User: The target is a DinB family protein from a Candidatus Bathyarchaeota archaeon.

Target sequence: MSGKVSLMKRFAEIAFERFDEAMKNISKEEVDWQPMEEANSIRWILTHLSQQWNVGIPRILKGDPEFKPEGWPADYVGRSCSFEKLMDDLKNGKNAVLRGLEELDPAELEAEIPLWGGTRKREYGLLIYLSEIYHHEGQIAYLRGAIRRRRQTDEHFPT

Starting nanobody, numbered sequentially: QVKLEESGGGLVQAGGSLRLSCAASGSTYEIANMGWFRQAPGKEREFVADIDTMEGFIYYADSVKGRFTIYRDNYKNTVYLQMNSLKPEDTAVYYCNANLHYTLLRYWGQGTQVTVSS

In silico complex, binder last:
Amino acid sequence: MSGKVSLMKRFAEIAFERFDEAMKNISKEEVDWQPMEEANSIRWILTHLSQQWNVGIPRILKGDPEFKPEGWPADYVGRSCSFEKLMDDLKNGKNAVLRGLEELDPAELEAEIPLWGGTRKREYGLLIYLSEIYHHEGQIAYLRGAIRRRRQTDEHFPT
Amino acid sequence: QVKLEESGGGLVQAGGSLRLSCAASGSTYEIANMGWFRQAPGKEREFVADIDTMEGFIYYADSVKGRFTIYRDNYKNTVYLQMNSLKPEDTAVYYCNANLHYTLLRYWGQGTQVTVSS
Repeated sequence: MSGKVSLMKRFAEIAFERFDEAMKNISKEEVDWQPMEEANSIRWILTHLSQQWNVGIPRILKGDPEFKPEGWPADYVGRSCSFEKLMDDLKNGKNAVLRGLEELDPAELEAEIPLWGGTRKREYGLLIYLSEIYHHEGQIAYLRGAIRRRRQTDEHFPT
Repeated sequence: QVKLEESGGGLVQAGGSLRLSCAASGSTYEIANMGWFRQAPGKEREFVADIDTMEGFIYYADSVKGRFTIYRDNYKNTVYLQMNSLKPEDTAVYYCNANLHYTLLRYWGQGTQVTVSS
């Protein structure tokens, strides 16, 4: 008998596998490339996801809207960190999400928690955040495809 | 498209208070976060405060924590920054910022000057 928690864990694992594939061999140059001044780079996407994995999802798993990891910067979303720090944060966040799902009691999925100015079932909040991984994986893949196409057709395009 | 309009800046004595506001219009449904940055002459633009419109989480720079409060109105299209216990080092142009979730666009307001005299 499969439970909702088992399905949720599999959904998350597939999301992270797809994310890892989209990130394969990513470089510092790719991360900071902007298609135009008005568009955010892959760095914004990764910073956004890192915040969700290290803070957002854990808040939902714990039912604690004030939670954040020890030493998590108050200005995380507003400042660039090193490429290495951002990759480490993503790795740690992914592990925290997977561990939290592993430990989740099936009855907790139905629990109402404080979320988004009201209350929502924990399972709803988890599904919204996990679906963000698929969404942003697609954006990353598309942006990297755009970089590759520019490198192939524009001899002056930076590597 | 999103437009951001700031207001509420001005001249104030140290220890005083000001409230900045930022009204967003246009395609506001995809705003992921709205917040405030500031830039003093000759310095880099620095983060002040942010509110995540999707999750409702609030973040402050350490230099303003406990003195500034960010919040949204009932429409969720206007963000306010209540600035209390102002210091001369808070003097800067304050910029509203919004980042869009689906199209990855980012927007800045025109800036509003805050001047804190000793």

Model: Every structure and binding outcome here comes from computation rather than experiment.

User: Do proline in place of Leu100 and histidine in place of Leu104, both in the binder's CDR3, weaken or strengthen binding?

Model: They weaken it, by prediction. Neither this variant nor the starting design settles into a reliable position on the target, so contacts cannot explain why. The starting design remains the reference for comparison.

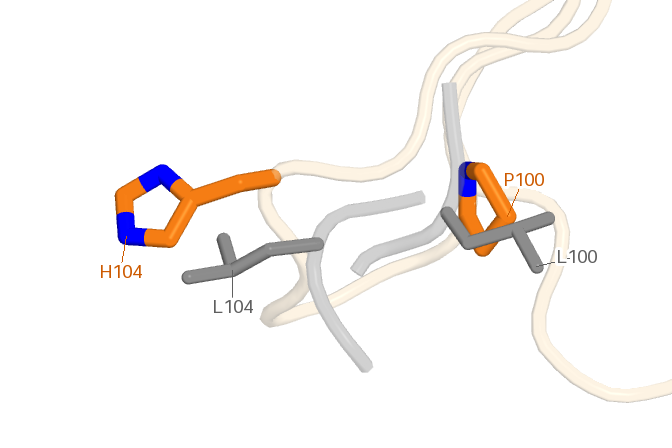
Mutations at binder positions 100 and 104, with the old binder overlaid on the new pose; close-ups show old side chains in gray, new ones in orange and any nearby target residues in blue. Dashes in these pictures mark polar contacts in a single prediction; the text counts only contacts that most of the models share.

User: Is the interaction likely to be reinforced by alanine in place of the binder's Gly56, in CDR2?

Model: No, it is predicted to be undermined. Alanine restricts the backbone more than glycine, but with the docking still uncertain, the cause is unknown.

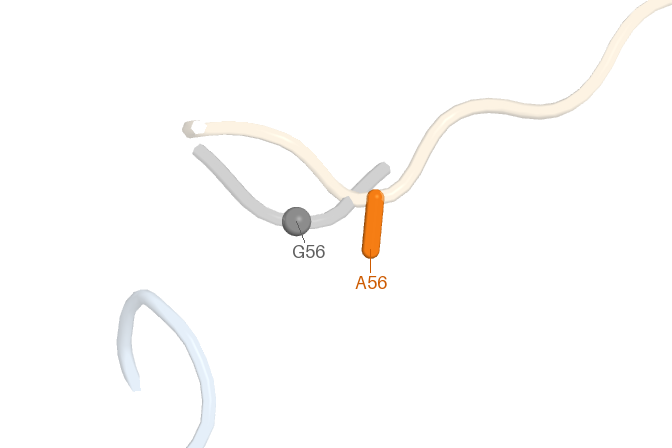
Alanine in place of binder Gly56.

User: Rate serine in place of Asn99, in CDR3, as positive, negative or null for affinity.

Model: Negative, the prediction says. Serine is a shorter polar residue, but there is again no dependable complex to interpret.

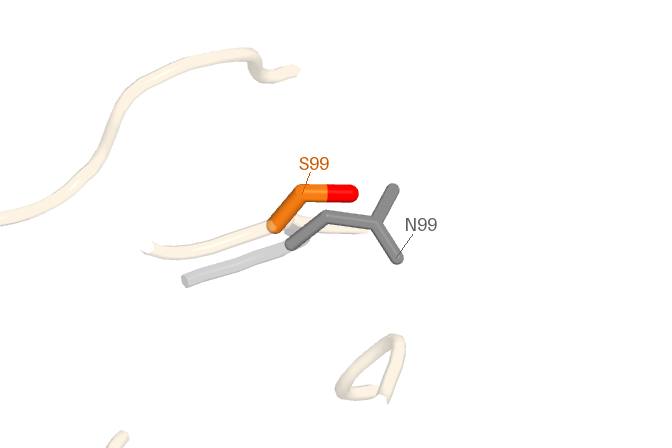
Serine in place of Asn99, with the old binder overlaid on the new pose.

User: Would leucine in place of Met54, in CDR2, make the binder better?

Model: Probably not; it looks unchanged in the prediction. One hydrophobic residue replaces another and the binder's placement stays unresolved, so the reference stands.

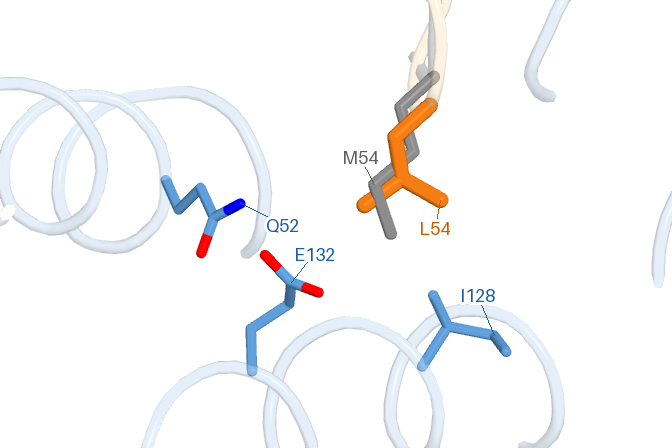
Leucine in place of Met54, near target Gln52, Ile128 and Glu132.

User: Does tryptophan in place of Asp52, also in CDR2, tend to improve or spoil binding?

Model: It improves predicted binding greatly. A well-defined complex now appears, with the tryptophan against the target's Trp44, His48, Gln51 and Val77. This partly aromatic patch presumably suits a broad ring better than a small charged group that is costly to bury. This design becomes the reference.

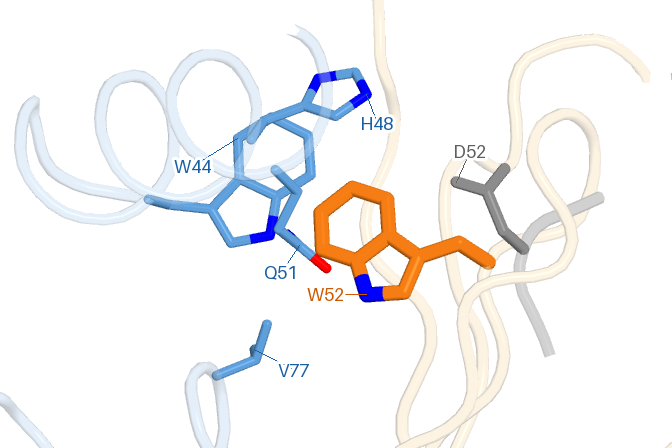
Tryptophan in place of Asp52, with target Trp44, His48, Gln51 and Val77.

User: Do asparagine in place of His101 and lysine in place of Arg106, both in CDR3, weaken or strengthen binding?

Model: They strengthen it in the model. His101 hydrogen-bonds to the target's Glu132, rests on His135 and makes a backbone hydrogen bond to Gln139. Asparagine keeps both bonds, adds others to His48 and His136, and meets His135 through a backbone bond.

Lysine gives up arginine's salt bridge and hydrogen bond with target Glu37, while keeping the backbone pairing with Glu38 and the packing on Glu38 and Asn40. The asparagine, whose amide both donates and accepts hydrogen bonds, is a plausible source of the gain, but this step cannot separate the two. Both enter the reference.

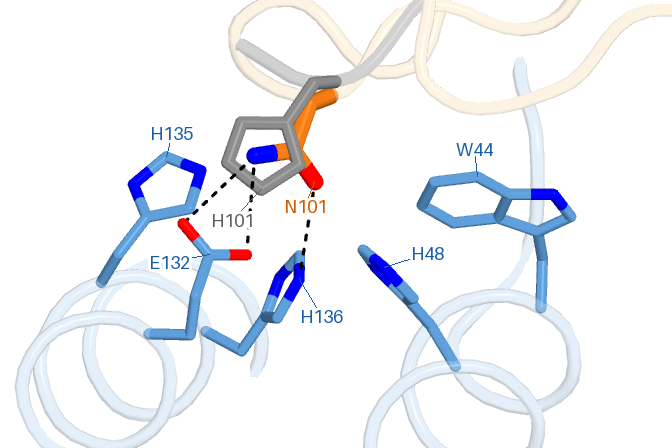
Asparagine in place of His101, with target Trp44, His48, Glu132, His135 and His136.

User: Is the interaction likely to be reinforced by glutamate in place of Asp50, in CDR2?

Model: No, it is expected to stay as is. The longer side chain settles against target Val77, which aspartate only grazes, while binder Asn33 loses its hydrogen bond to target Trp44. The reference keeps aspartate.

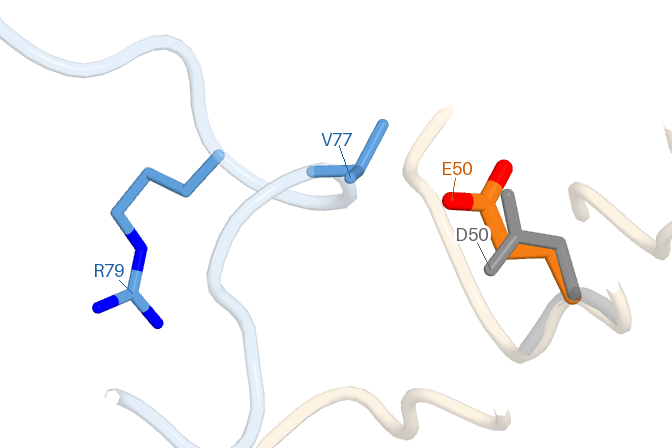
Glutamate in place of Asp50, near target Val77 and Arg79.

User: Rate valine in place of Met54 for affinity.

Model: Negative, as modelled. Methionine lies across the target's Trp116, Ile128 and Tyr129, whereas valine reaches only Trp116. It is probably too short to cover this hydrophobic patch, so methionine stays. The longer leucine looked neutral earlier, though without a reliable complex.

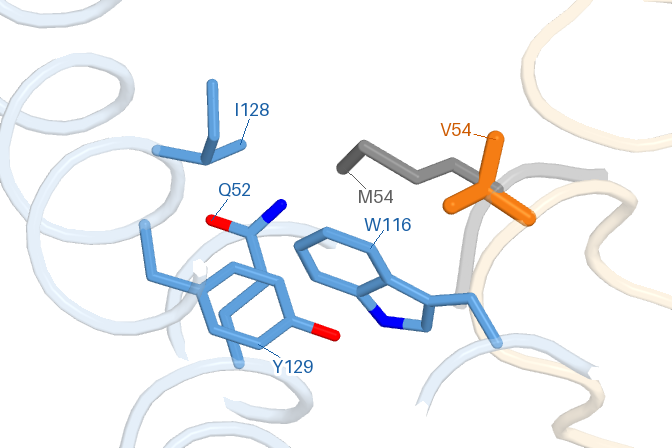
Valine in place of Met54, with target Gln52, Trp116, Ile128 and Tyr129.

User: Would tyrosine in place of Glu55, in CDR2, make the binder better?

Model: Probably not; the prediction looks far worse. Glutamate hydrogen-bonds to the target's His48 and Gln52 and leans on Tyr129. Tyrosine loses those bonds and only brushes its neighbors, among them Gln52, Arg59 and Trp116. Its bulk seems a poor substitute for a well-placed carboxylate.

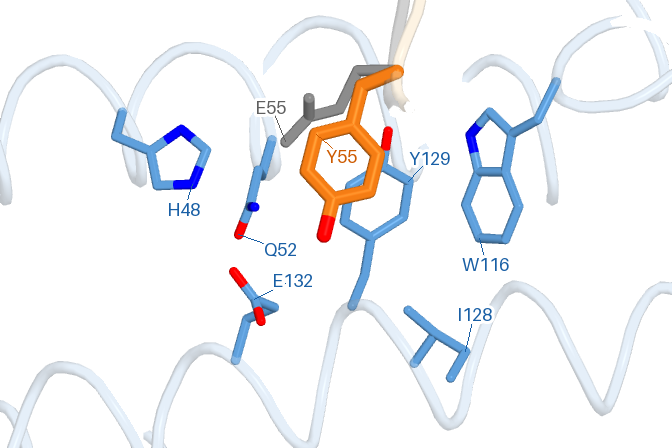
Tyrosine in place of Glu55, with target His48, Gln52, Trp116, Ile128, Tyr129 and Glu132.

User: Do aspartate in place of Glu55 and valine in place of CDR3's Leu105 tend to improve or spoil binding?

Model: They spoil predicted binding badly. Aspartate keeps the charge but is one carbon shorter, and the bonds to target His48 and Gln52 vanish. Leu105 only skims target Glu38, Ala39 and Asn40, and valine skims Glu38 alone. Binder Tyr59 also loses its hydrogen bond to target Trp72. Lost reach at position 55 is the likelier cause, though the valine may contribute.

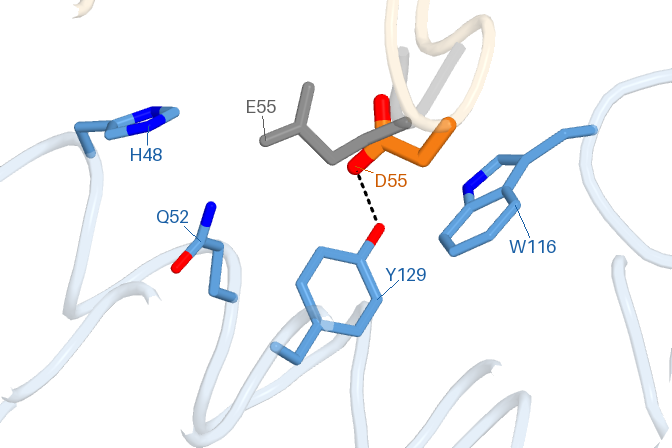
Aspartate in place of Glu55, with target His48, Gln52, Trp116 and Tyr129.

User: Does leucine in place of Glu55 weaken or strengthen binding?

Model: It weakens it sharply in the model. Leucine packs against target Gln51, but its side chain cannot hydrogen-bond to His48 or Gln52. Binder Tyr59 also loses its bond to Trp72 and its packing on Gln51. Similar size evidently does not replace the polar tip.

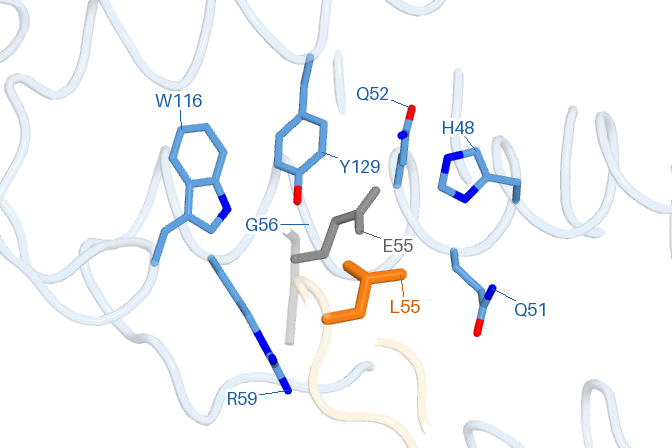
Leucine in place of Glu55, with nearby target residues including His48, Gln51, Gln52 and Tyr129.

User: Is the interaction likely to be reinforced by valine in place of both Glu55 and Tyr59, in CDR2?

Model: No, it is predicted to be severely undermined. Val55 touches target Trp116 but lacks glutamate's hydrogen bonds. Tyr59 bonds to the target's Gln51 and Trp72 and lies along Ala74 through Val77, while Val59 scarcely reaches Gln51 and Ala74. Binder Trp52 also slips off Gln51 and Val77. Both mutations strip contacts, so the blame cannot be divided. The reference retains Glu55 and Tyr59.

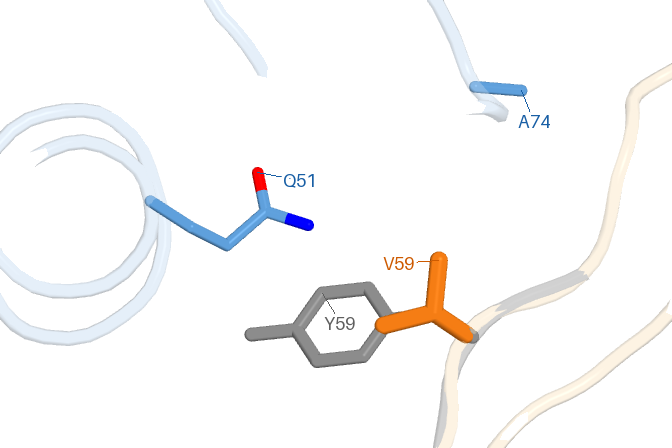
Valine in place of Tyr59, near target Gln51 and Ala74, with the old binder overlaid on the new pose.

User: Rate histidine in place of CDR1's Asn33, together with arginine in place of Asn99, for affinity.

Model: Strongly negative, by prediction. His33 trades a hydrogen bond to target Trp44 for one to His48, and packs against both. Arg99, like asparagine, bonds to target Asn40 and rests on Trp44. However, binder Ala32 and Trp52 both lose contact with Trp44, suggesting that the larger pair crowds out useful packing.

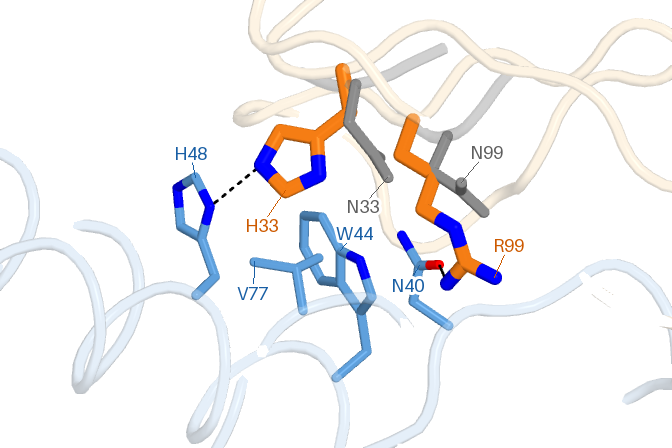
Histidine in place of Asn33 and arginine in place of Asn99, with target Asn40, Trp44, His48 and Val77.

User: Would lysine in place of CDR1's Ala32 and serine in place of Tyr59 make the binder better?

Model: Probably not; the modelled result is worse. Lysine keeps alanine's contact with target Trp44 and adds His48 and a salt bridge to Glu132. Serine loses tyrosine's bonds to Gln51 and Trp72 and packs only against Asp75, while binder Trp52 leaves Trp44. These losses seem to outweigh the salt bridge, although the lysine's own effect is unknown.

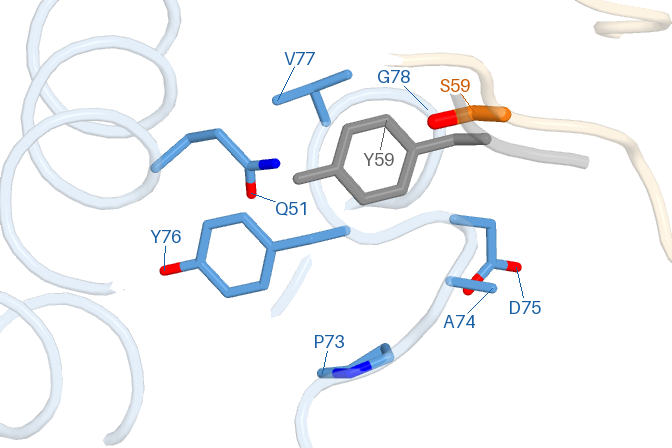
Serine in place of Tyr59, with target Gln51 and Pro73 through Gly78.

User: Does tyrosine in place of Phe57, in CDR2, tend to improve or spoil binding?

Model: It tends to spoil it in the prediction. Phenylalanine sits against the target's Gln51, Val55 and Gly56. Tyrosine still packs on the first two, reaches Arg59, and hydrogen-bonds to the backbone of Gln51 and Gly56. These added contacts do not explain the decline, though burying a hydroxyl may cost more than its bonds repay.

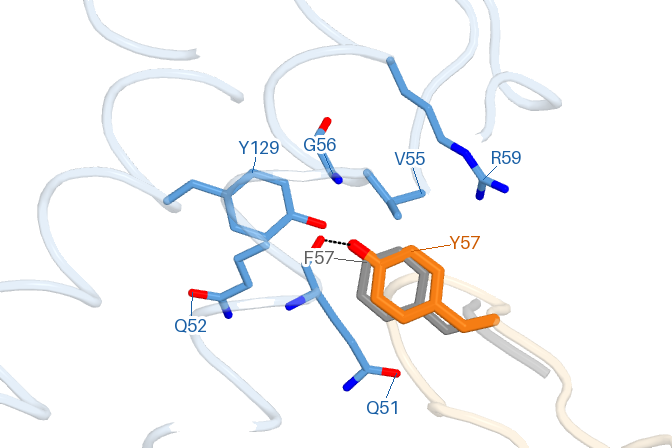
Tyrosine in place of Phe57, with target Gln51, Gln52, Val55, Gly56, Arg59 and Tyr129.

User: Does isoleucine in place of Leu100 weaken or strengthen binding?

Model: It is predicted to weaken it. Both residues are only marginally in contact with target Trp44, but neighboring binder Asn101 loses its hydrogen bond to target His48. Branching close to the backbone may shift the loop. The reference is unchanged.

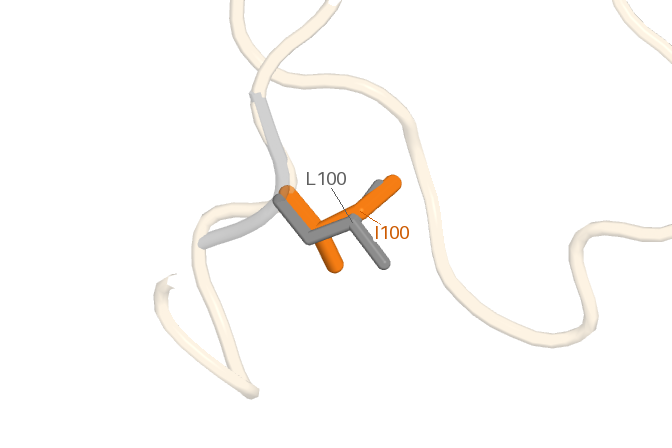
Isoleucine in place of Leu100.

User: Is the interaction likely to be reinforced by leucine in place of Phe57 and glycine in place of Leu100?

Model: Yes, reinforced, according to the model. Leu57 keeps the packing on target Gln51 and Val55 and touches Lys68 instead of Gly56. Gly100, like leucine, hardly meets Trp44. Binder Met54 gains backbone hydrogen bonds to target Trp116 and Tyr129 while losing Ile128, and Glu55 gains packing on Gln51. A smaller residue at 57 or a more flexible CDR3 may let the loops seat better, but neither mutation can be credited alone. Both join the reference.

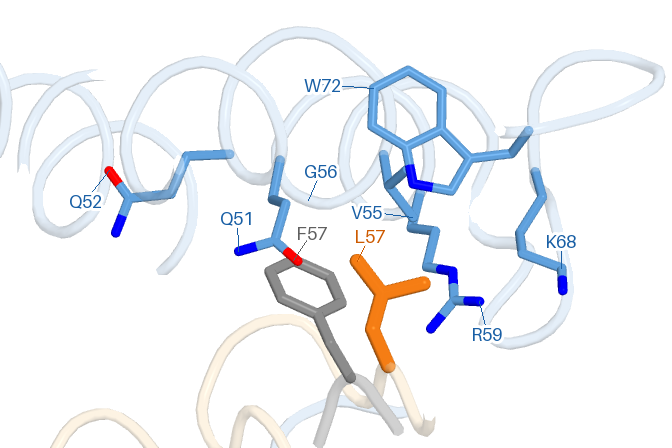
Leucine in place of Phe57, with nearby target residues including Gln51, Val55, Gly56 and Lys68.

User: Which design is best overall?

Model: This latest reference, with Trp52, Leu57, Gly100, Asn101 and Lys106. It is predicted to bind far better than the start, through a confidently modelled interface.

Final sequence: QVKLEESGGGLVQAGGSLRLSCAASGSTYEIANMGWFRQAPGKEREFVADIWTMEGLIYYADSVKGRFTIYRDNYKNTVYLQMNSLKPEDTAVYYCNANGNYTLLKYWGQGTQVTVSS

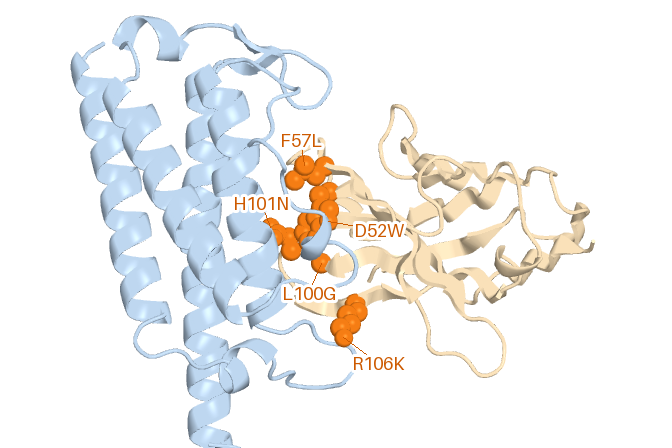
The whole final complex, with the target in pale blue, the binder in pale orange and side chains that differ from the start as orange spheres.

User: What does this target want from a binder?

Model: In CDR2, the predictions favor a large aromatic at 52, against the target's Trp44, His48 and Gln51. They favor glutamate at 55, long and polar enough to bond with His48 and Gln52, and a long hydrophobic residue at 54, near Trp116 and Tyr129. Tyrosine appears to suit 59, bonding to Gln51 and Trp72, and a nonpolar residue suits 57, against Val55.

In CDR3, they favor a compact amide at 101, among the target's histidines and Glu132, and glycine at 100, though each arrives with a partner mutation. Binder Leu104 packs against target Trp44, Ile45 and Gln139, and positions 104 and 106 pair with the target's backbone at Asn40 and Glu38.

Above all, the predictions argue against replacing Glu55 or enlarging 33 and 99 together. They also disfavor valine at 54, tyrosine at 57, isoleucine at 100 and, in paired mutations, small residues at 59. An added hydrogen bond or salt bridge does not by itself ensure better predicted binding.